Tuning a nanobody against an FeS cluster biogenesis protein

The target is an FeS cluster biogenesis domain-containing protein from Eubacteriales: MKVTIDPSTVEILRTMMTEQGKDAIRIKHAGPGCGGISVAIIADEQRENDEVVEDQGIKIVADKSISFFFKNAVISHTNGIYGPILKLK

The starting binder is a nanobody (VHH): QVQLQESGGGLVQPGGSLRLSCAASGFTFSNAYMSWVRQAPGEGREWVSFISIKGGYIYYADSVKGRFTIARDNVKNTLYLLMDSLKSDDTAVYYCAKIDSLTPPPEDAYWGQGTQVTVSS

Predicted starting complex, target first:
């Protein structure tokens, strides 16, 4: 698993962890999605079956059953109709 | 069920000020991201402002930066939008929106009936 964070998105992720009292950012499968692999990016605690990487002081986790999808992924955000939307590119 | 009730709209002259309120019920307000969104006649909805669950980060659309202030009171379950230096382009129905996830597609975006703001001489 190779995951980095776009510098402009770091503060969003750090605030998510701090406000929710969590120690990591989880990439999880979100079920059937539009146009390909659908993921959710949430604050969460590390679990025993996670693969772990760190970027810019933020621990990023994904269950080992899906971590192989993230070989050169970047967590970023864009502005949607309701505010910032996290995405994995 | 999620309920959002906006209030505080009205008719105001250019340069005037308004404070919008959004009373929230039917969910844990302090666990939700909140936004203000507006819709002018004949246009699509335009995002106005966003606030994180404890206010740790706040964003504004460029069109309102420096004039509008978003705030939340997690004890009273109320979201606010303080609008200063209002212009005719700010005329719209204003909605507060509850957002459960910052990952597309948003699964639980909910909004109220809105409150009308009219900026006119």
């Amino acid at each position: 698993m190779k995951v980095t964070i776009d510098p402009s998105t770091v503060e969003i992720l750090r605030t998510m962890m701090t406000e929710q009292g969590k120690d990591a950012i989880r990439i999880k499968h979100a079920g059937p999605g539009c146009g390909g692999i659908s993921v959710a990016i949430i604050a969460d605690e590390q679990r025993e079956n996670d693969e772990v990487v760190e970027d810019q002081g933020i621990k990023i986790v994904a269950d080992k059953s899906i971590s192989f999808f993230f070989k050169n992924a970047v967590i970023s955000h864009t502005n949607g109709i309701y505010g910032p939307i996290l995405k994995l590119k | 069920q999620v309920q959002l009730q906006e209030s505080g709209g009205g008719l105001v002259q250019p340069g005037g000020s308004l404070r919008l309120s959004c009373a929230a019920s039917g969910f844990t307000f302090s666990n939700a991201y909140m936004s203000w969104v507006r819709q002018a006649p004949g246009e699509g909805r335009e995002w106005v402002s966003f606030i994180s669950i404890k206010g740790g980060y706040i964003y504004y659309a460029d069109s309102v930066k420096g004039r509008f202030t978003i705030a939340r009171d997690n004890v009273k379950n109320t979201l606010y939008l303080l609008m200063d230096s209002l212009k005719s382009d700010d005329t719209a129905v204003y909605y507060c929106a509850k957002i459960d996830s910052l990952t597309p597609p948003p699964e639980d975006a909910y909004w109220g009936q809105g409150t009308q703001v009219t900026v006119s001489s």

Residues are numbered sequentially along each chain, without an antibody scheme. The site has a helical side, where the binder's CDR2 loop meets target I12, T15 and E19, and a strand side, where CDR3 pairs with the backbone of target L86. Target Y82, on a loop, rests against the binder's V37, W47, A97, I99, A109 and W111. All structures and effects on binding here are computed predictions, not measurements.

Each mutant is compared with the template, the best design so far, beginning with the starting binder.

1. What happens with G to N at position 56 and Y to T at position 57, both in CDR2? Result: the mutant ranks better and becomes the template. N56 keeps the backbone hydrogen bond to target E19 and adds a side-chain bond and packing there. Y57 lies against target I12 and T15; the smaller T57 does too, but also reaches E11 and hydrogen bonds to T15. Short polar side chains plausibly suit these polar helix residues, though neither substitution can be credited alone.

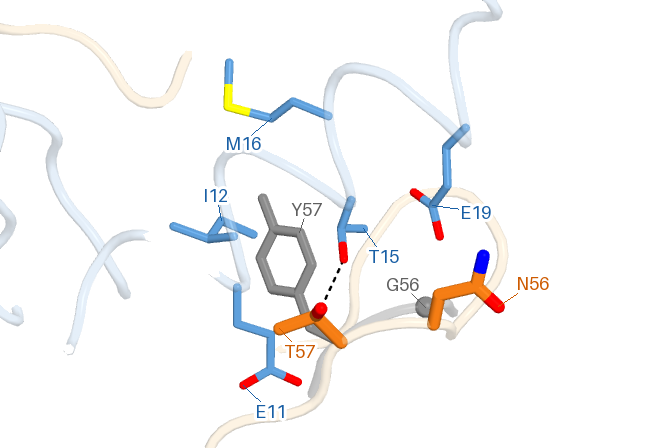
Y to T at position 57 and G to N at position 56, with old side chains gray, new ones orange, and target E11, I12, T15, M16 and E19 blue. The close-ups each come from a single predicted structure, whose polar contacts are dashed; only those that persist from model to model count as bonds in the text.

2. What about I to F at position 53 and K to T at position 54 in CDR2, with P to D at position 104 in CDR3? Result: this set is expected to enhance affinity, and it is carried forward. F53 now rests on target E19, and the T54 hydroxyl bonds to that glutamate, while binder N56 lets go of it. D104 gives up proline's contact with target L86 but forms a salt bridge with K87. The new charge pair, the reorganized grip on E19, or both may account for the gain.

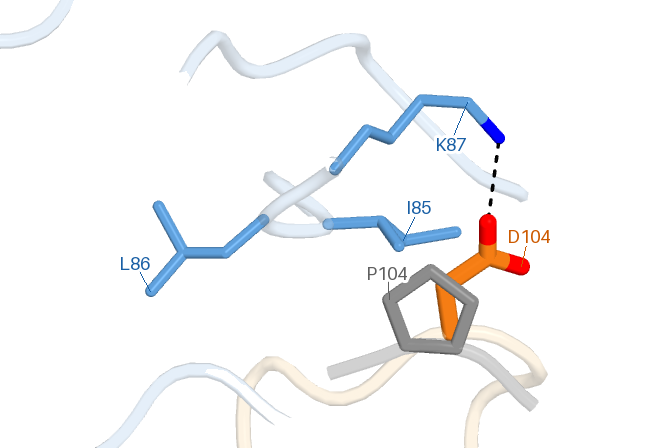
P to D at position 104, beside target I85, L86 and K87.

3. How do Y to F at position 59 in CDR2 and L to M at position 102 in CDR3 fare? Result: the mutant ranks lower, so the template stays. F59 touches target I12, H77 and P84, as tyrosine does. The longer, flexible M102 keeps leucine's contacts and extends to target M16 and P84. However, binder F50 and T57 part from target I12, and binder W47 from target I81, losses that may outweigh the added packing.

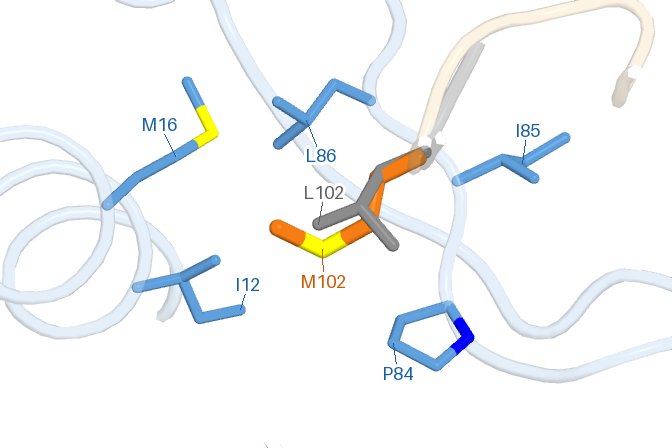
L to M at position 102, with target I12, M16, P84, I85 and L86.

4. What follows from T to F at position 57 and, in CDR3, T to R at position 103? Result: the pair is predicted to destabilize the complex greatly and is dropped. F57 still covers target I12 and T15, but loses E11 and has no hydroxyl to offer T15. Position 103 only grazes the target with either side chain. The missing hydrogen bond is a reasonable suspect, although a bulky, charged arginine could carry its own cost.

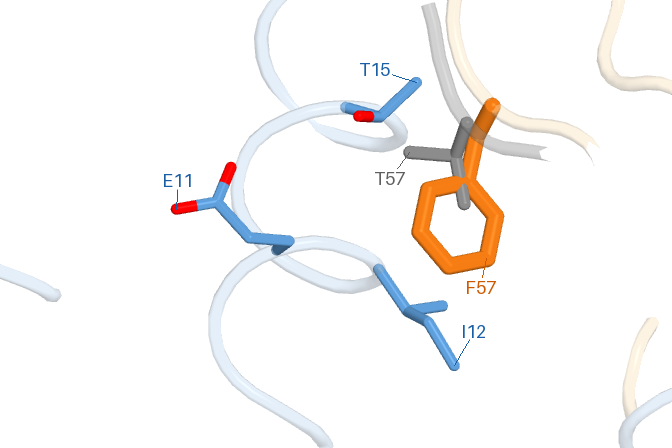
T to F at position 57, near target E11, I12 and T15.

5. What of S to G at position 35 in CDR1, S to F at position 52 in CDR2, and D to P at position 108 and A to T at position 109 in CDR3? Result: the mutant ranks far worse and is set aside. It cannot be placed reliably on the target, so only the old contacts offer clues. S35 hydrogen bonds to the backbone of target Y82, and S52 to target E19; neither replacement has the hydroxyl for this. The CDR3 substitutions also border Y82 and may contribute.

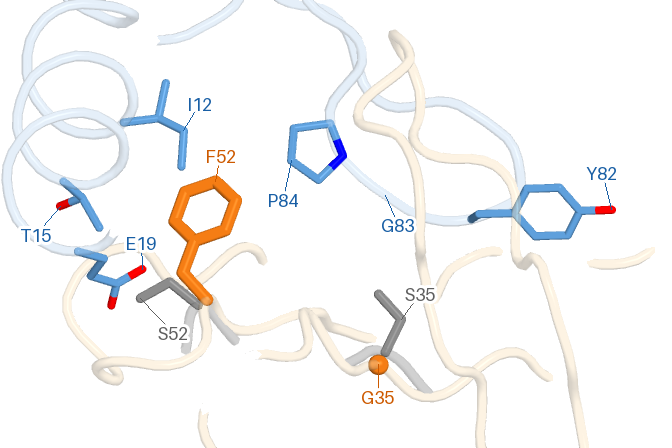
S to F at position 52 and S to G at position 35, laid onto the template's pose, with target I12, T15, E19, Y82, G83 and P84.

6. What if CDR2 takes T to V at position 57 and Y to N at position 59? Result: affinity is expected to fall sharply, and the template stands. Valine has nearly threonine's shape and keeps its packing, but cannot hydrogen bond to target T15. N59 merely brushes target P84, whereas tyrosine spans I12, H77 and P84. Binder F50 and L102 also lose target I12. Both the hydroxyl at 57 and the ring at 59 may matter.

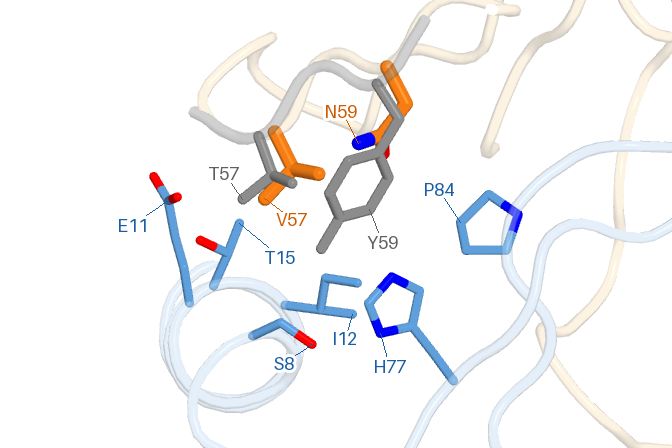
T to V at position 57 and Y to N at position 59, with target S8, E11, I12, T15, H77 and P84.

7. How does the complex respond to S to W at position 35, T to R at position 57, Y to S at position 59 and D to H at position 104? Result: the mutant ranks much lower and is not kept. Its binding geometry is uncertain. The substitutions remove the side chains that bond to target Y82, T15 and K87, along with the ring over P84, so there are several possible causes.

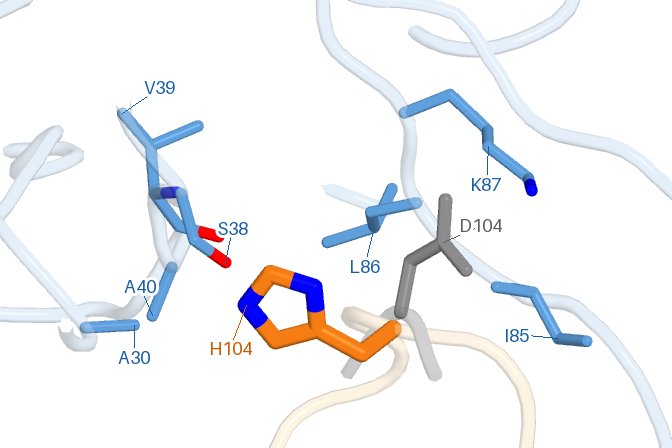
D to H at position 104, among target residues including A40, I85, L86 and K87.

8. Where does T to F at position 57, with L to M at position 102 and T to R at position 103, land? Result: it ranks far below the template, which is retained. This is mutant 4 plus methionine. M102 again reaches target M16 and P84, while F57 again lacks the bond to target T15. The extra hydrophobic contact apparently cannot make up for the other two substitutions.

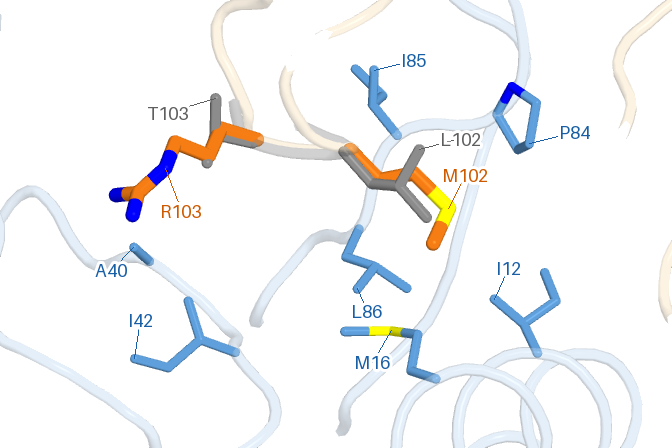
L to M at position 102 and T to R at position 103, with target residues including I12, M16, A40, P84 and L86.

9. What comes of Y to W at position 33 in CDR1, F to Y at position 50 and Y to R at position 59 in CDR2, and D to E at position 108? Result: a large destabilization is predicted, and the mutant is discarded. No dependable pose emerges. In the template, Y33 hydrogen bonds to target Q20, while F50 and Y59 cover target I12 and P84. Bringing a hydroxyl and a charge to that nonpolar patch may be costly.

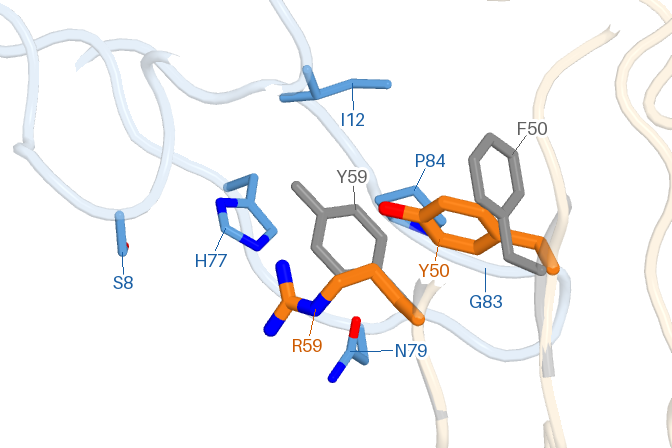
F to Y at position 50 and Y to R at position 59, overlaid on the template's pose, with target residues including I12, H77 and P84.

10. And F to D at position 50, D to Q at position 104 and A to L at position 109? Result: these are expected to reduce affinity greatly, and none is kept. The model cannot settle where the binder sits. Aspartate would put a charge against nonpolar target I12 and P84, neutral glutamine cannot form the salt bridge with target K87, and leucine may crowd target Y82.

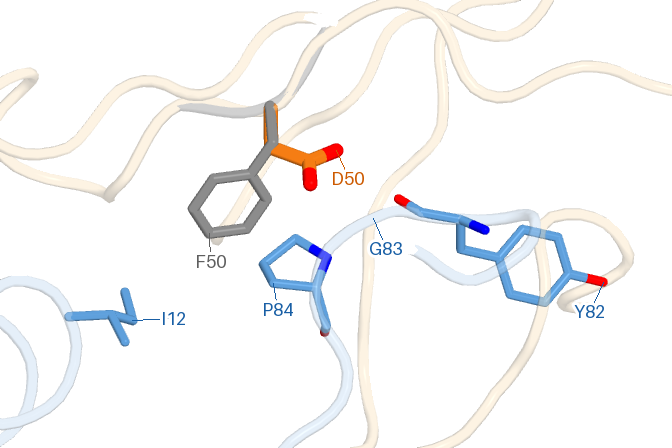
F to D at position 50, placed on the template's pose, with target I12, Y82, G83 and P84.

11. What is the effect of F to L at position 50, T to I at position 57, D to F at position 104 and A to V at position 109? Result: the mutant ranks far worse, leaving the template in place. There is no trustworthy structure to inspect. All the new side chains are hydrophobic, so the hydrogen bond to target T15 and the salt bridge to target K87 cannot form. Greasier residues seem a poor exchange for these polar pairings.

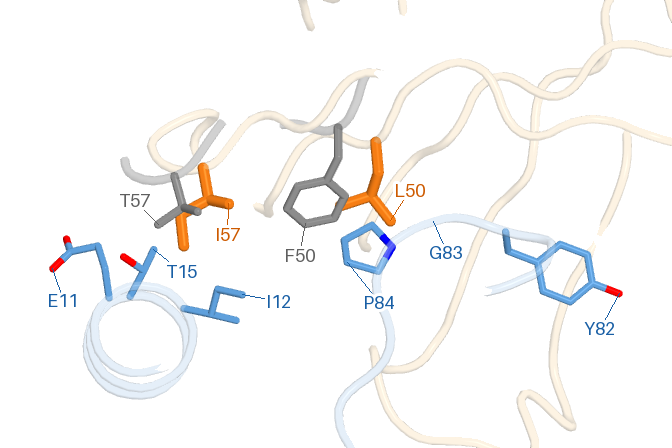
T to I at position 57 and F to L at position 50, with target E11, I12, T15, Y82, G83 and P84.

12. How about F to H at position 53 with A to Y at position 109? Result: the complex is predicted to be much less stable, so the pair is rejected. The new contacts cannot be read with confidence. F53 bonds to target E19 through its backbone, which histidine could also do, though its packing might differ. Tyrosine is far larger than alanine and may take up room that target Y82 needs.

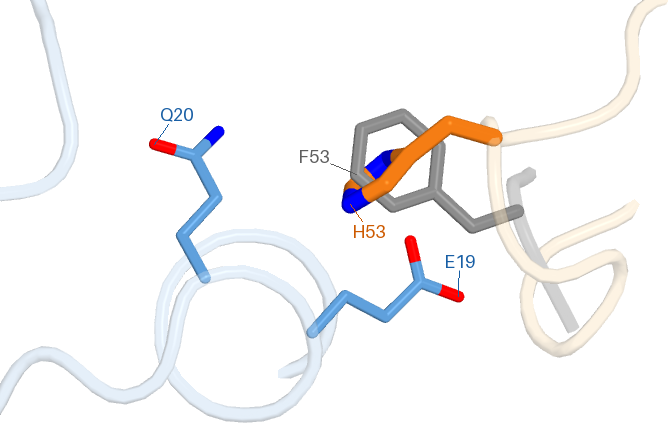
F to H at position 53, beside target E19 and Q20.

13. What if N to G at position 56, T to Y at position 57 and D to P at position 104 restore three starting residues? Result: the mutant ranks much worse and goes no further. G56 regains a backbone bond to target E19, but the hydrogen bond to T15 and the salt bridge to K87 disappear. Binder F50, Y59 and L102 also lose target I12. This suggests that F53 and T54 alone do not sustain the earlier gains.

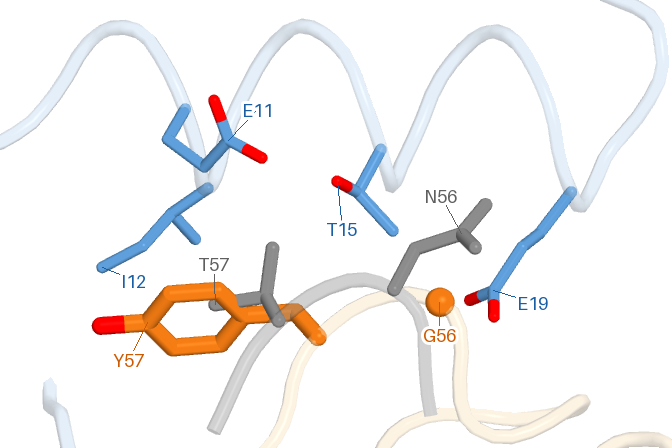
T to Y at position 57 and N to G at position 56, with target E11, I12, T15 and E19.

14. What do F to I at position 50 and Y to V at position 59 do alongside P to Y at position 106 and A to Y at position 109 in CDR3? Result: a steep drop in affinity is expected, and the template is unchanged. The binder's placement is unresolved. Smaller, branched side chains may leave target I12 and P84 poorly covered, while the new tyrosines may not fit where compact residues meet target I85 and Y82.

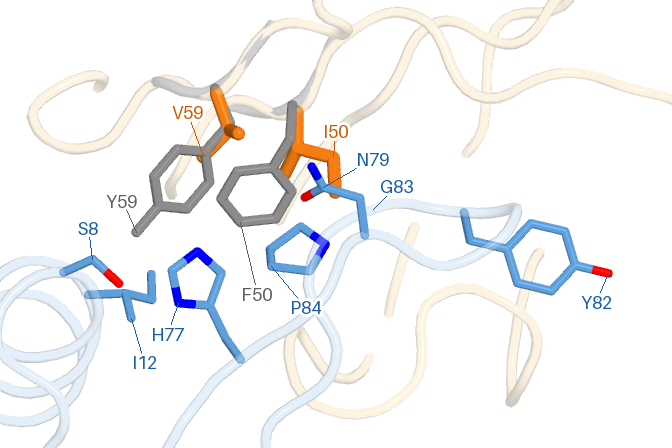
Y to V at position 59 and F to I at position 50, superimposed on the template's pose, with target residues including I12, H77, Y82 and P84.

15. How does N to G at position 56 combine with Y to F at position 59 and L to M at position 102? Result: the mutant ranks about level with the template and does not replace it. F59 and M102 make the same contacts as in mutant 3. Glycine, the only difference from that mutant, trades asparagine's packing against target T15 for a backbone bond to target E19, which may offset the pair's cost.

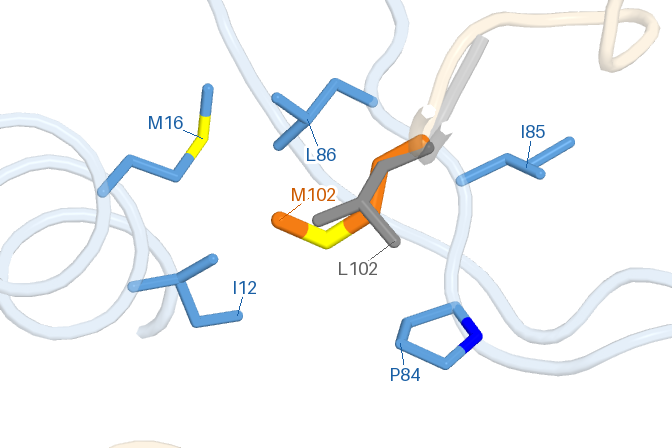
L to M at position 102, shown with target I12, M16, P84, I85 and L86.

16. What happens with S to V at position 35, F to N at position 53 and Y to Q at position 59? Result: the set is predicted to destabilize the complex severely and is left behind. No convincing arrangement is found. Valine cannot make serine's hydrogen bond to target Y82, and the two amides probably replace poorly the rings lying on target E19 and on I12, H77 and P84.

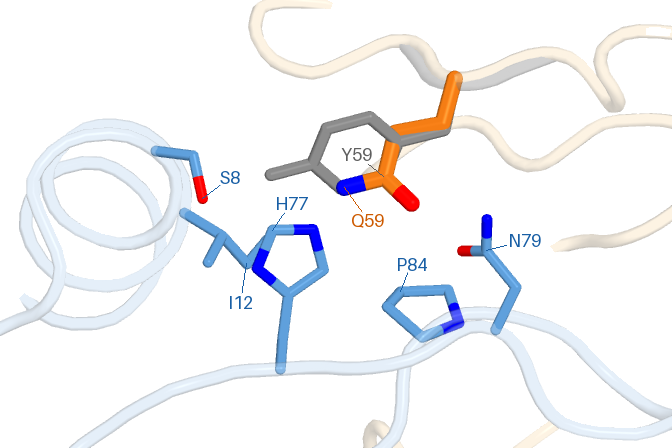
Y to Q at position 59, laid onto the template's pose, with target S8, I12, H77, N79 and P84.

17. What about N to G at position 56, Y to F at position 59, L to M at position 102 and A to P at position 109? Result: the mutant ranks higher and becomes the template. G56 bonds to target E19 and M102 reaches target M16 and P84, as in mutant 15. Only P109 separates the two mutants, so it earns the credit in this background. Alanine and proline both lie against target Y82, so the contacts do not explain the gain; proline may stiffen CDR3 in a suitable shape.

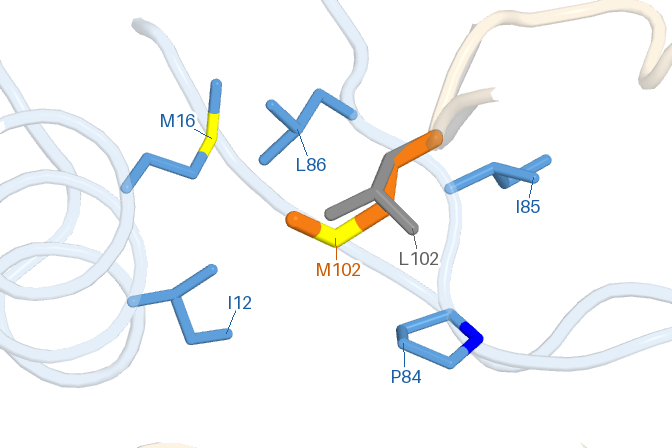
L to M at position 102, alongside target I12, M16, P84, I85 and L86.

The best design overall is mutant 17, which ranks far better than the start and has a confidently predicted interface: QVQLQESGGGLVQPGGSLRLSCAASGFTFSNAYMSWVRQAPGEGREWVSFISFTGGTIFYADSVKGRFTIARDNVKNTLYLLMDSLKSDDTAVYYCAKIDSMTDPPEDPYWGQGTQVTVSS

It differs from the starting binder at F53, T54, T57, F59, M102, D104 and P109, with position 56 back to glycine.

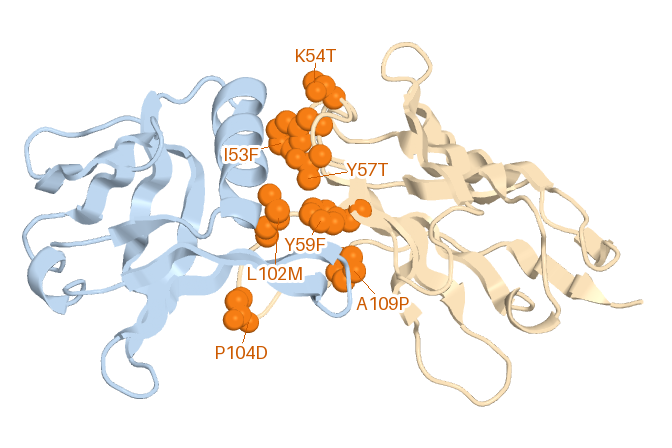
The whole final complex, with the target pale blue, the binder pale orange, and side chains that differ from the start as orange spheres.

What does this target want from a binder? On the helical side, the predictions favor hydrogen bond donors around target E19: small hydroxyl side chains at binder positions 52 and 54, supported by the backbone at 53, 54 and 56, with binder Y33 bonding to target Q20. Threonine also appears favored at 57. Every mutant replacing it ranks far worse, although none changes it alone and its bond to target T15 is not evident in the final model.

For target I12 and P84, the predictions favor aromatic rings at binder positions 50 and 59, plus leucine or methionine at 102, whose backbone pairs with target L86. An acidic residue at 104 complements target K87. Around target Y82, they favor serine at 35, the framework's R45, W47 and W111, and a compact residue at 109, with proline ranking best.

The things to avoid are bulk at 109, loss of the rings at 50 and 59, and removal of the polar partners of target E19, Y82 and K87. These warnings are inferences from mutants carrying several substitutions at once.